# Fitting a minibinder to bacterioferritin

A phenylalanine stands out from one of the helices at this site on Methanosarcina bacterioferritin, amid a mix of hydrophobic and charged side chains. The binder is a helical protein of 66 residues.

Target sequence: MKGNEKMIEHLNARLAEELTAINQYFVHAEMCEDWNYKRLGEVVEKRAITEMKHAEKLIERILFLEGRPIVSNLNEITIGSFVPEMHENDRRAEEGAIKGYNESIRLASEIGDNDTKSLLESILKEETEHIDWIEAQLDQISHIGIQNYLAQQIYE

Starting binder: MTREEILARLNRLRREFRESDGSFDLSREMMSLLAEYLVQFGPDDPELAKEFKAYARSIIKKLKKQ

Folding the sequences together gives this model.
């Protein structure tokens, strides 16, 4: 089905964000493994895999609309050197994604593309769960201190 | 590109990244090939997660040398 050109542009913008997040979250997950924070590493790796699934759904929709997936226009990853910086960098990535998804959902609604709107809303819900979890981690660090927080991250 | 061609090129780029100064251009090229892999073979291909982890380890080694 031939789709709206601006909707395809928006889908490719969300795809670029998802592809960047996959790489960033895998690096952060592997850093957690290197530090022996295995519980934390497992959660971050699962998030990276979820972003891979988001990217697939966006690609499928772009192709259905007879657009071209753009995989060459990626943003830089932002890697923290320690766990609080990792969480803040990931929180910023999720916050940016939520803003972008809301903008794309508005466009889908305006043009009456209900299937795209429904897809983007399902992804947005998962991004909201991601940022909520990250903010809970930052709150825990604030409440119990970094050393106590990290001690709980060693074992799965 | 075929799966084998993408994997062979990823292996070459990782070697070049490790043996050079770990340039941003090589990192971006690896990310683009990982994205091409994802487009063609989907997120459930077991080799894709392995390749993302190999990319991640290359980045970590660079960061440790700084």
């Amino acid at each position: 089905m031939k789709g709206n050109e601006k909707m395809i542009e928006h889908l490719n913008a969300r795809l670029a964000e998802e592809l960047t997040a996959i790489n960033q979250y895998f690096v952060h997950a592997e850093m957690c493994e290197d530090w022996n924070y295995k519980r934390l590493g497992e959660v971050v790796e699962k998030r990276a895999i979820t972003e891979m699934k988001h990217a697939e759904k966006l690609i499928e929709r772009i192709l259905f609309l007879e657009g071209r997936p753009i995989v060459s226009n990626l943003n830089e990853i932002t890697i923290g050197s320690f766990v609080p910086e990792m969480h803040e960098n990931d929180r910023r990535a999720e916050e940016g994604a939520i803003k972008g998804y809301n903008e794309s959902i508005r466009l889908a609604s305006e043009i009456g593309d209900n299937d795209t709107k429904s897809l983007l809303e399902s992804i947005l819900k998962e991004e909201t769960e991601h940022i909520d979890w990250i903010e809970a981690q930052l709150d825990q660090i604030s409440h119990i201190g970094i050393q106590n927080y990290l001690a709980q991250q060693i074992y799965e | 590109m075929t799966r084998e061609e993408i994997l062979a090129r990823l292996n070459r780029l990782r070697r070049e990244f490790r043996e050079s100064d770990g340039s941003f251009d090589l990192s971006r090229e690896m990310m683009s090939l990982l994205a091409e892999y994802l487009v063609q073979f989907g997120p459930d291909d077991p080799e894709l997660a392995k390749e993302f982890k190999a990319y991640a380890r290359s980045i970590i080694k660079k960061l440790k040398k700084q």

All structures here are computed, as is every verdict on whether binding rises, falls or holds; nothing was measured. Each mutant is made from and compared with the parent, the best design so far. Residues belong to the binder unless marked as the target's.

## M31L+K53N

Q: M31, on helix 2, touches target N23 and L74. K53, on helix 3, lies against target F26 and E30 and forms a salt bridge with target E45. Up, down or flat: how does M31L+K53N affect predicted binding?

A: Down, sharply, with no reliable placement on the target. Asparagine lacks lysine's reach and charge, a plausible cost, but either edit could be responsible.

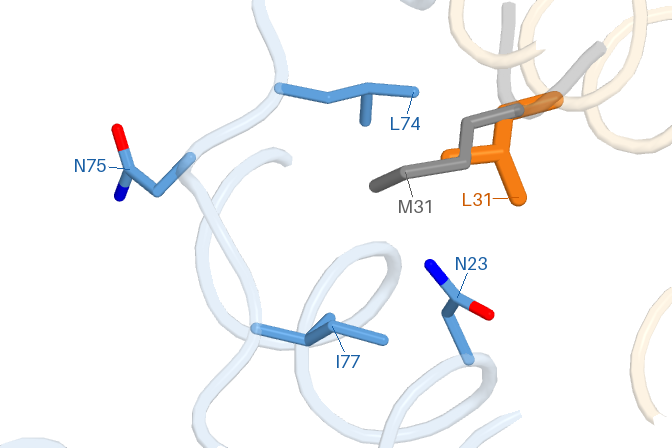
M31L near target N23, L74 and I77, with the old side chain gray, the new one orange and target residues blue. Each close-up shows one of several predicted models, with close polar atoms joined by dashes; a bond that most other predictions lack is treated as absent in the text.

## A56Y

Q: A56, on helix 3, nestles against target F26, V27 and E30. Does A56Y give better predicted affinity than the parent has?

A: No, far poorer, and no convincing complex emerges. A space that suits a methyl group probably cannot hold a phenol ring.

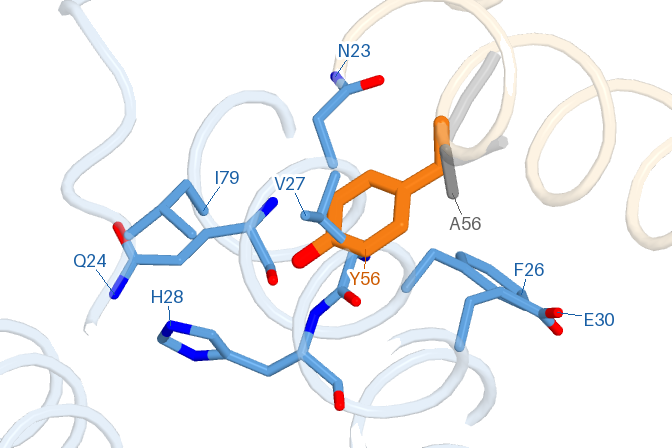
A56Y laid onto the parent's pose, near target F26, V27 and E30.

## A56W

Q: The same alanine, facing target F26, V27 and E30, becomes tryptophan. True or false: A56W changes predicted binding very little.

A: False; it deteriorates greatly, and the binder's position becomes uncertain. The large indole likely keeps helix 3 from settling against the target.

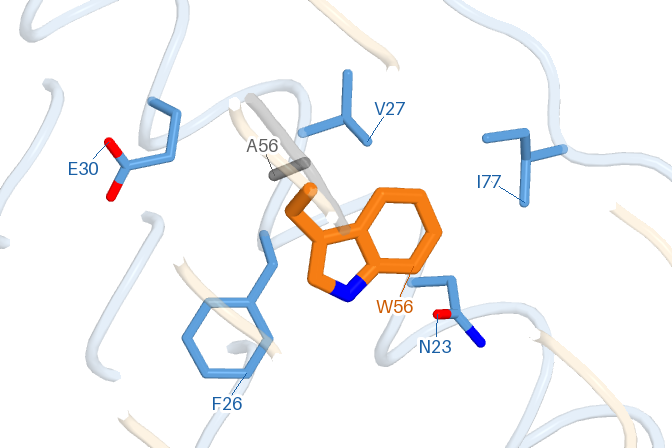
A56W laid onto the parent's pose, near target N23, F26, V27 and E30.

## A49T

Q: A49, on helix 3, only grazes target F26. Can A49T be regarded as beneficial for predicted engagement of the target?

A: Yes, highly beneficial, and this mutant becomes the parent. T49 rests firmly against target F26, although P43 loses contact with target K53. Threonine's modest extra bulk seems to fill a gap beside the ring.

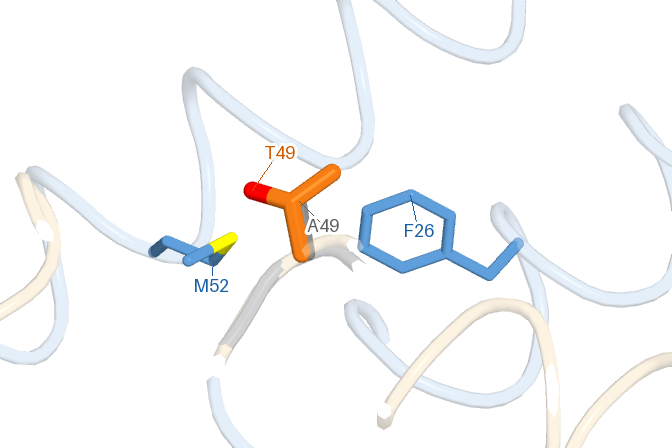
A49T with target F26 and M52.

## L38W

Q: L38, on helix 2, contacts target M52 and A55. Is predicted binding up, down or flat with L38W?

A: Down, by a lot. W38 keeps those neighbors and adds target L19 and I59, while F52 loses target N23. The extra contacts do not explain the drop; perhaps the ring strains the fit between the helices.

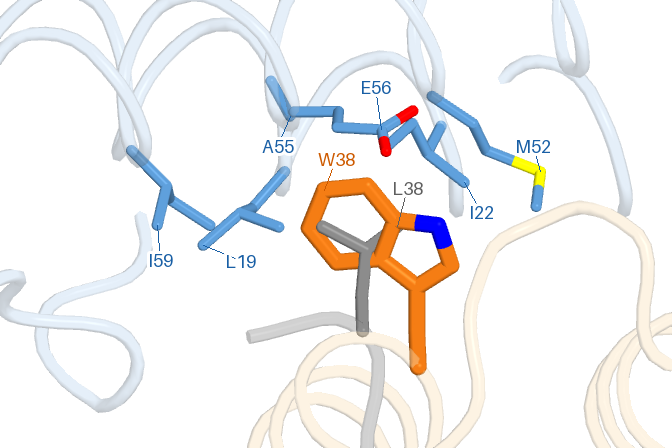
L38W among target L19, M52, A55 and I59.

## L48S

Q: L48, on helix 3, leans on target M52. Is L48S predicted to have better affinity than the parent?

A: No, about equal, so the parent stays. S48 hardly reaches target M52, and P43 regains target K53. The leucine's hydrophobic contact appears dispensable.

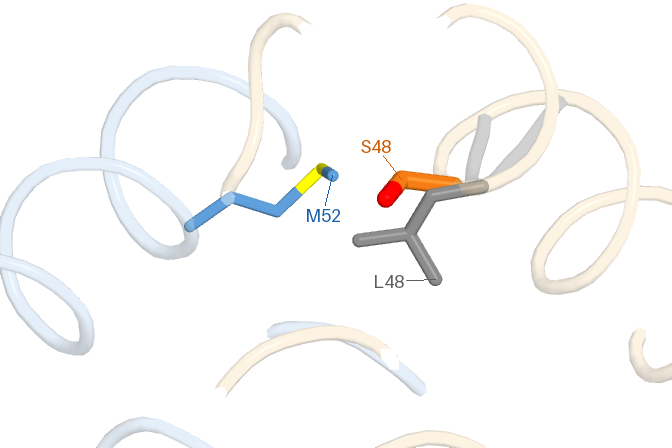
L48S beside target M52.

## K53F+A56V

Q: K53 lies along target F26 and pairs with target E30 and E45, while A56 meets target F26, V27 and E30. True or false: K53F+A56V leaves predicted binding nearly unchanged.

A: False; it falls steeply, leaving no dependable model of the complex. Phenylalanine cannot form salt bridges, and branched valine may crowd position 56, but the two effects cannot be separated.

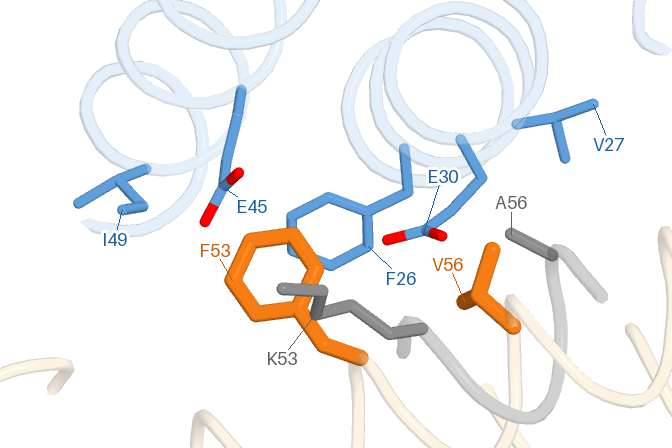
K53F+A56V with target F26, V27, E30 and E45.

## E36S+A56R

Q: E36, on helix 2, brushes target V71, and A56 sits against target F26, V27 and E30. Does E36S+A56R benefit modelled engagement?

A: No, it is very detrimental, and no trustworthy pose is found. Arginine could in principle pair with target E30, but probably lacks room. A contribution from E36S cannot be excluded.

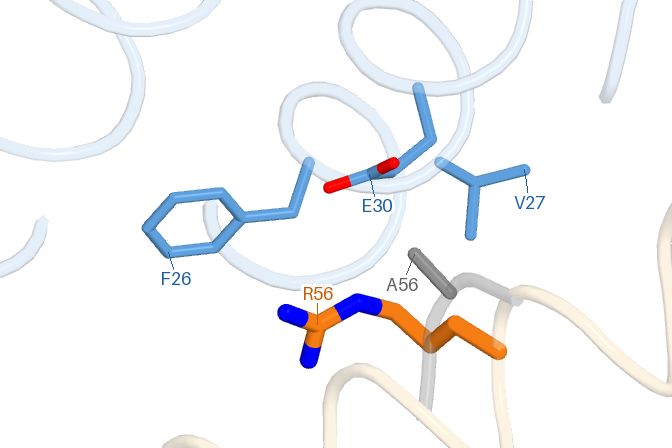
A56R near target F26, V27 and E30.

## L38W+F52W

Q: L38 touches target M52 and A55. F52, on helix 3, fits among target I22, N23, F26 and M52. Up, down or flat: where does L38W+F52W send predicted binding?

A: Far down. W38 spreads to target L19, E56 and I59, but W52 and P43 both lose target M52, and V39 loses target I59. Crowding is a likely cause. Since L38W alone already fares badly, the effect of F52W is unclear.

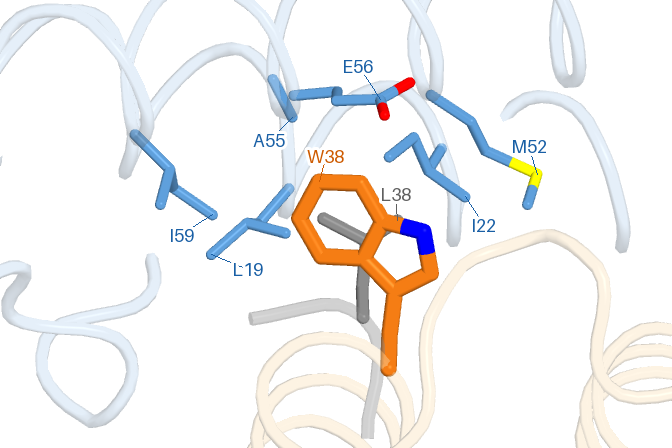
L38W amid target L19, M52, A55, E56 and I59.

## L38G+A56P

Q: L38 rests on target M52 and A55, and A56 on target F26, V27 and E30. Does L38G+A56P improve predicted affinity over the parent?

A: No, it is much poorer, with no credible docking arrangement. Glycine removes a hydrophobic side chain and loosens helices, while proline interrupts their backbone hydrogen bonds. Either could undermine the binding face.

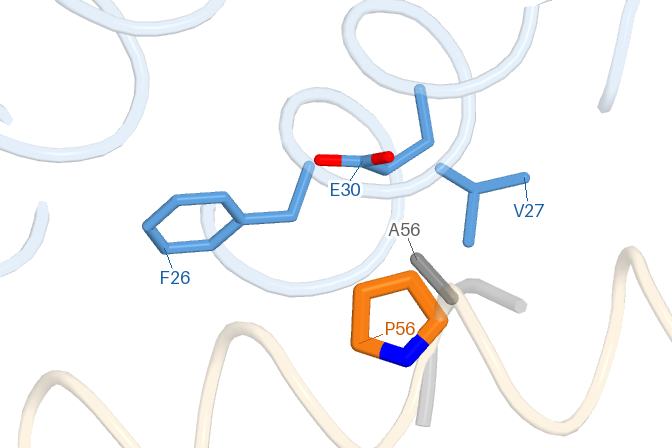
A56P near target F26, V27 and E30.

## E36D+L63V

Q: E36 skims target V71, and L63, late in helix 3, touches target I79. True or false: E36D+L63V makes little difference to predicted binding.

A: True, and the parent is retained. Neither shorter side chain keeps a lasting target contact, and the binder shifts. F24 loses target E76 and A35 loses target L19 and V71, while R28, M31 and L34 pick up target S72, L19 and M52, respectively. These gains may offset the losses.

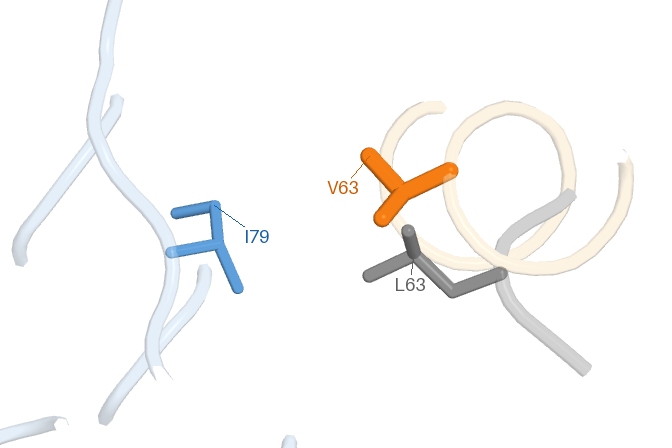
L63V beside target I79.

## D25N+S27N

Q: D25 and S27, early in helix 2, make no persistent contact with the target. Can D25N+S27N be considered beneficial for predicted engagement?

A: Yes, and this mutant is the new parent. Neither asparagine holds onto the target, but M31 gains target T20 and Y55 gains target V27. The benefit may be indirect, through removal of a negative charge or a subtle change in the helix.

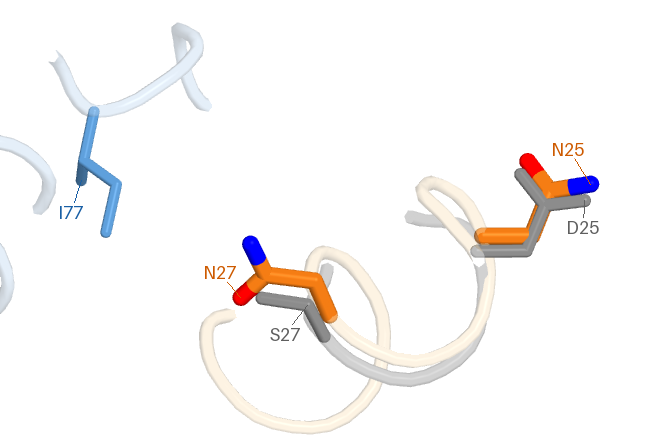
D25N+S27N with target I77.

## M31Q+S32E+P43A

Q: M31 contacts target T20, N23, L74 and I77, and its neighbor S32 hydrogen-bonds to the backbone of target V71. P43, in the loop between helices 2 and 3, touches target M52 and E56. Is predicted binding up, down or flat with M31Q+S32E+P43A?

A: Up, and all three edits carry forward. Q31 makes only light contact, and E32 lies against target S72. A43 adds target K53 and a backbone hydrogen bond to target E56, plausibly because alanine has the amide hydrogen that proline lacks.

The binder's K53 also regains a salt bridge with target E30. On the other hand, D44 approaches the like-charged target E56, F52 loses target N23, and Y55 loses target V27. No single edit can take the credit.

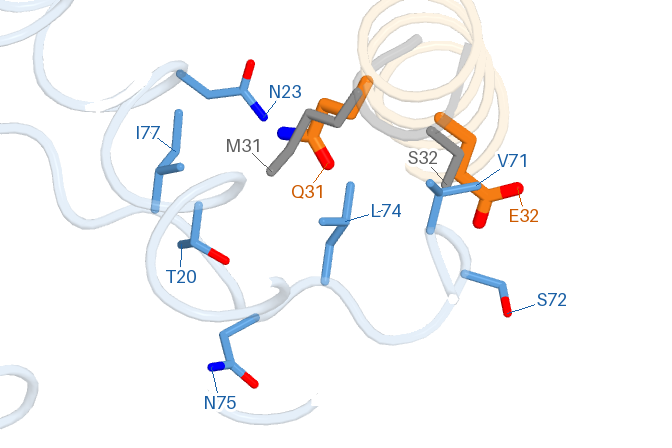
M31Q+S32E near target T20, N23, V71, S72 and L74.

## R28K+A35I+A43G

Q: On helix 2, R28 grazes target S72 and L74, and A35 touches target L19 and V71. A43 meets target M52, K53 and E56. Does R28K+A35I+A43G give better predicted affinity than the parent has?

A: No, far poorer. K28 just reaches target L74, I35 keeps alanine's partners, and G43 retains only the backbone hydrogen bond. Q31 gains a hydrogen bond to target N23, but E32 loses target S72 and V39 loses target P69. Bulk at 35 or lost packing at 43 could be to blame.

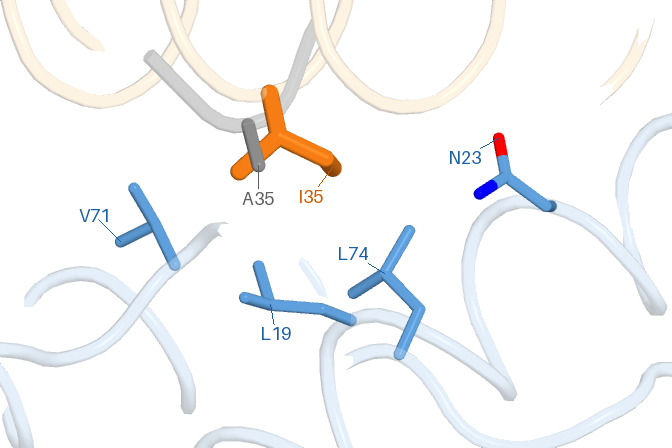
A35I among target L19, N23, V71 and L74.

## A43T

Q: A43 touches target M52, K53 and E56, bonding to the last through its backbone. True or false: A43T changes predicted binding very little.

A: True, so alanine stays. T43 preserves these contacts and adds another hydrogen bond to target E56, from which D44 moves away. The new bond may merely replace one with water.

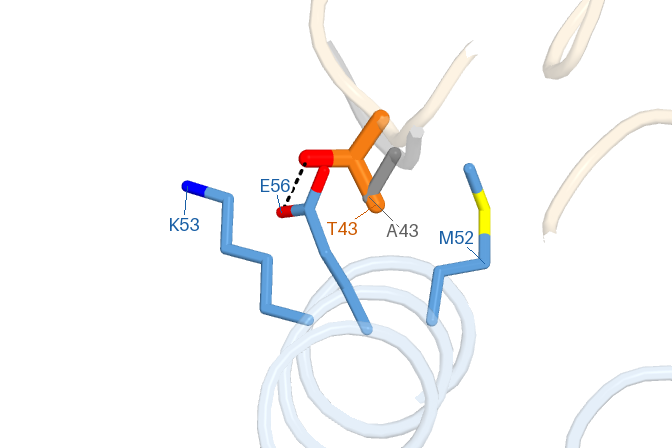
A43T with target M52, K53 and E56.

## A35F+V39P+L48A

Q: A35 contacts target L19 and V71, V39 on the same helix contacts target I59 and P69, and L48 contacts target M52. Is A35F+V39P+L48A beneficial for modelled engagement?

A: No, it is strongly detrimental. F35 adds target I22, P39 loses target P69, and A48 scarcely meets target M52. Despite new salt bridges from D44 to target K53 and from R57 to target D34, A43 and A56 each lose some packing. Because L48S was tolerated, the bulky ring and the helical proline are the likelier causes.

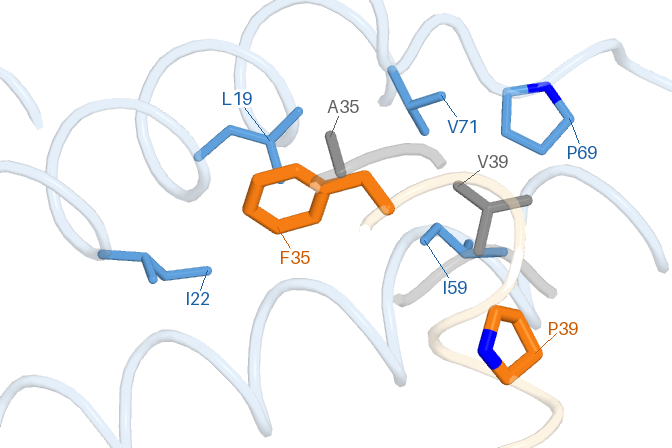
A35F+V39P near target L19, I22, I59, P69 and V71.

## R28L+V39I

Q: R28 lightly touches target S72 and L74, and V39 sits against target I59 and P69. Up, down or flat: how does R28L+V39I affect predicted binding?

A: Down, so the parent stands. L28 only brushes target S72, and I39 keeps target I59 but loses target P69. Q31 bonds to target N23 and I60 gains target V27, while A56 loses target E30. Isoleucine may fit less neatly than valine, though neither edit is tested alone.

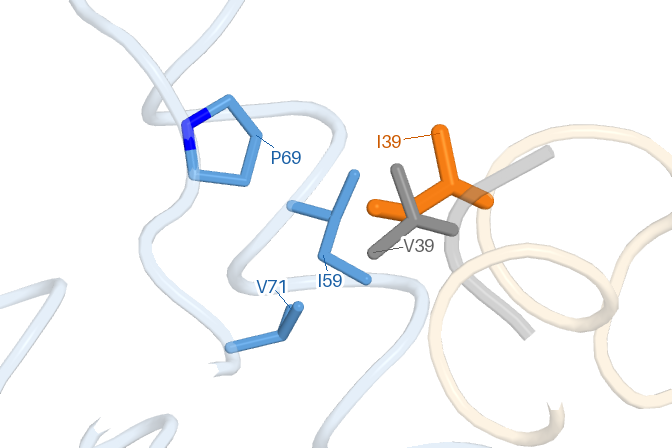
V39I near target I59, P69 and V71.

## The resulting design

The best design carries D25N+S27N+M31Q+S32E+P43A+A49T. It is predicted to bind far better than the start, with a well-defined modelled interface.

Final binder: MTREEILARLNRLRREFRESDGSFNLNREMQELLAEYLVQFGADDPELTKEFKAYARSIIKKLKKQ

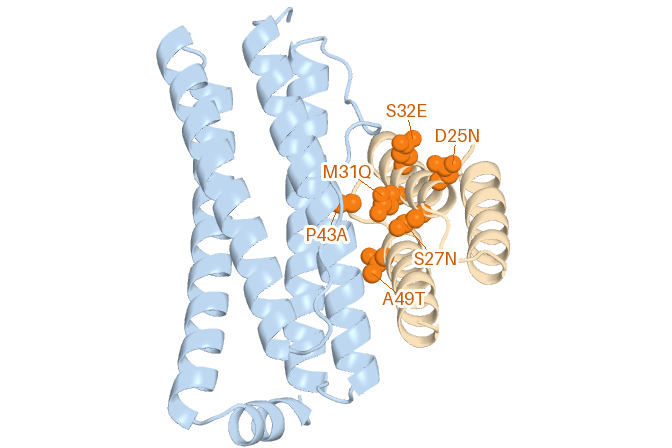
The final complex, with the target pale blue, the binder pale orange and side chains that differ from the start as orange spheres.

## What this target wants

The predictions favor a close fit of helix 3 around target F26: threonine at 49, the clearest single gain, with phenylalanine at 52 and alanine at 56. The best design also keeps long, positive side chains at 53, 57 and 64, facing target E30, E45 and D34, and hydrophobic I59 and I60 against target V27 and M31. Those helix 3 charges and isoleucines are not tested individually.

On helix 2, the predictions favor keeping small or medium hydrophobic residues, A35, L38 and V39, against target L19, A55, I59 and P69. In the loop, alanine or threonine at 43 provides both packing and a backbone hydrogen bond to target E56. Positions 36, 48 and 63 appear more forgiving.

The computed outcomes argue against larger side chains at 56 and tryptophan at 38. With less certainty, since these edits come in combinations, they also discourage bulk at 35, replacing K53, and proline within the contacting helices. Added contacts alone do not ensure better predicted binding.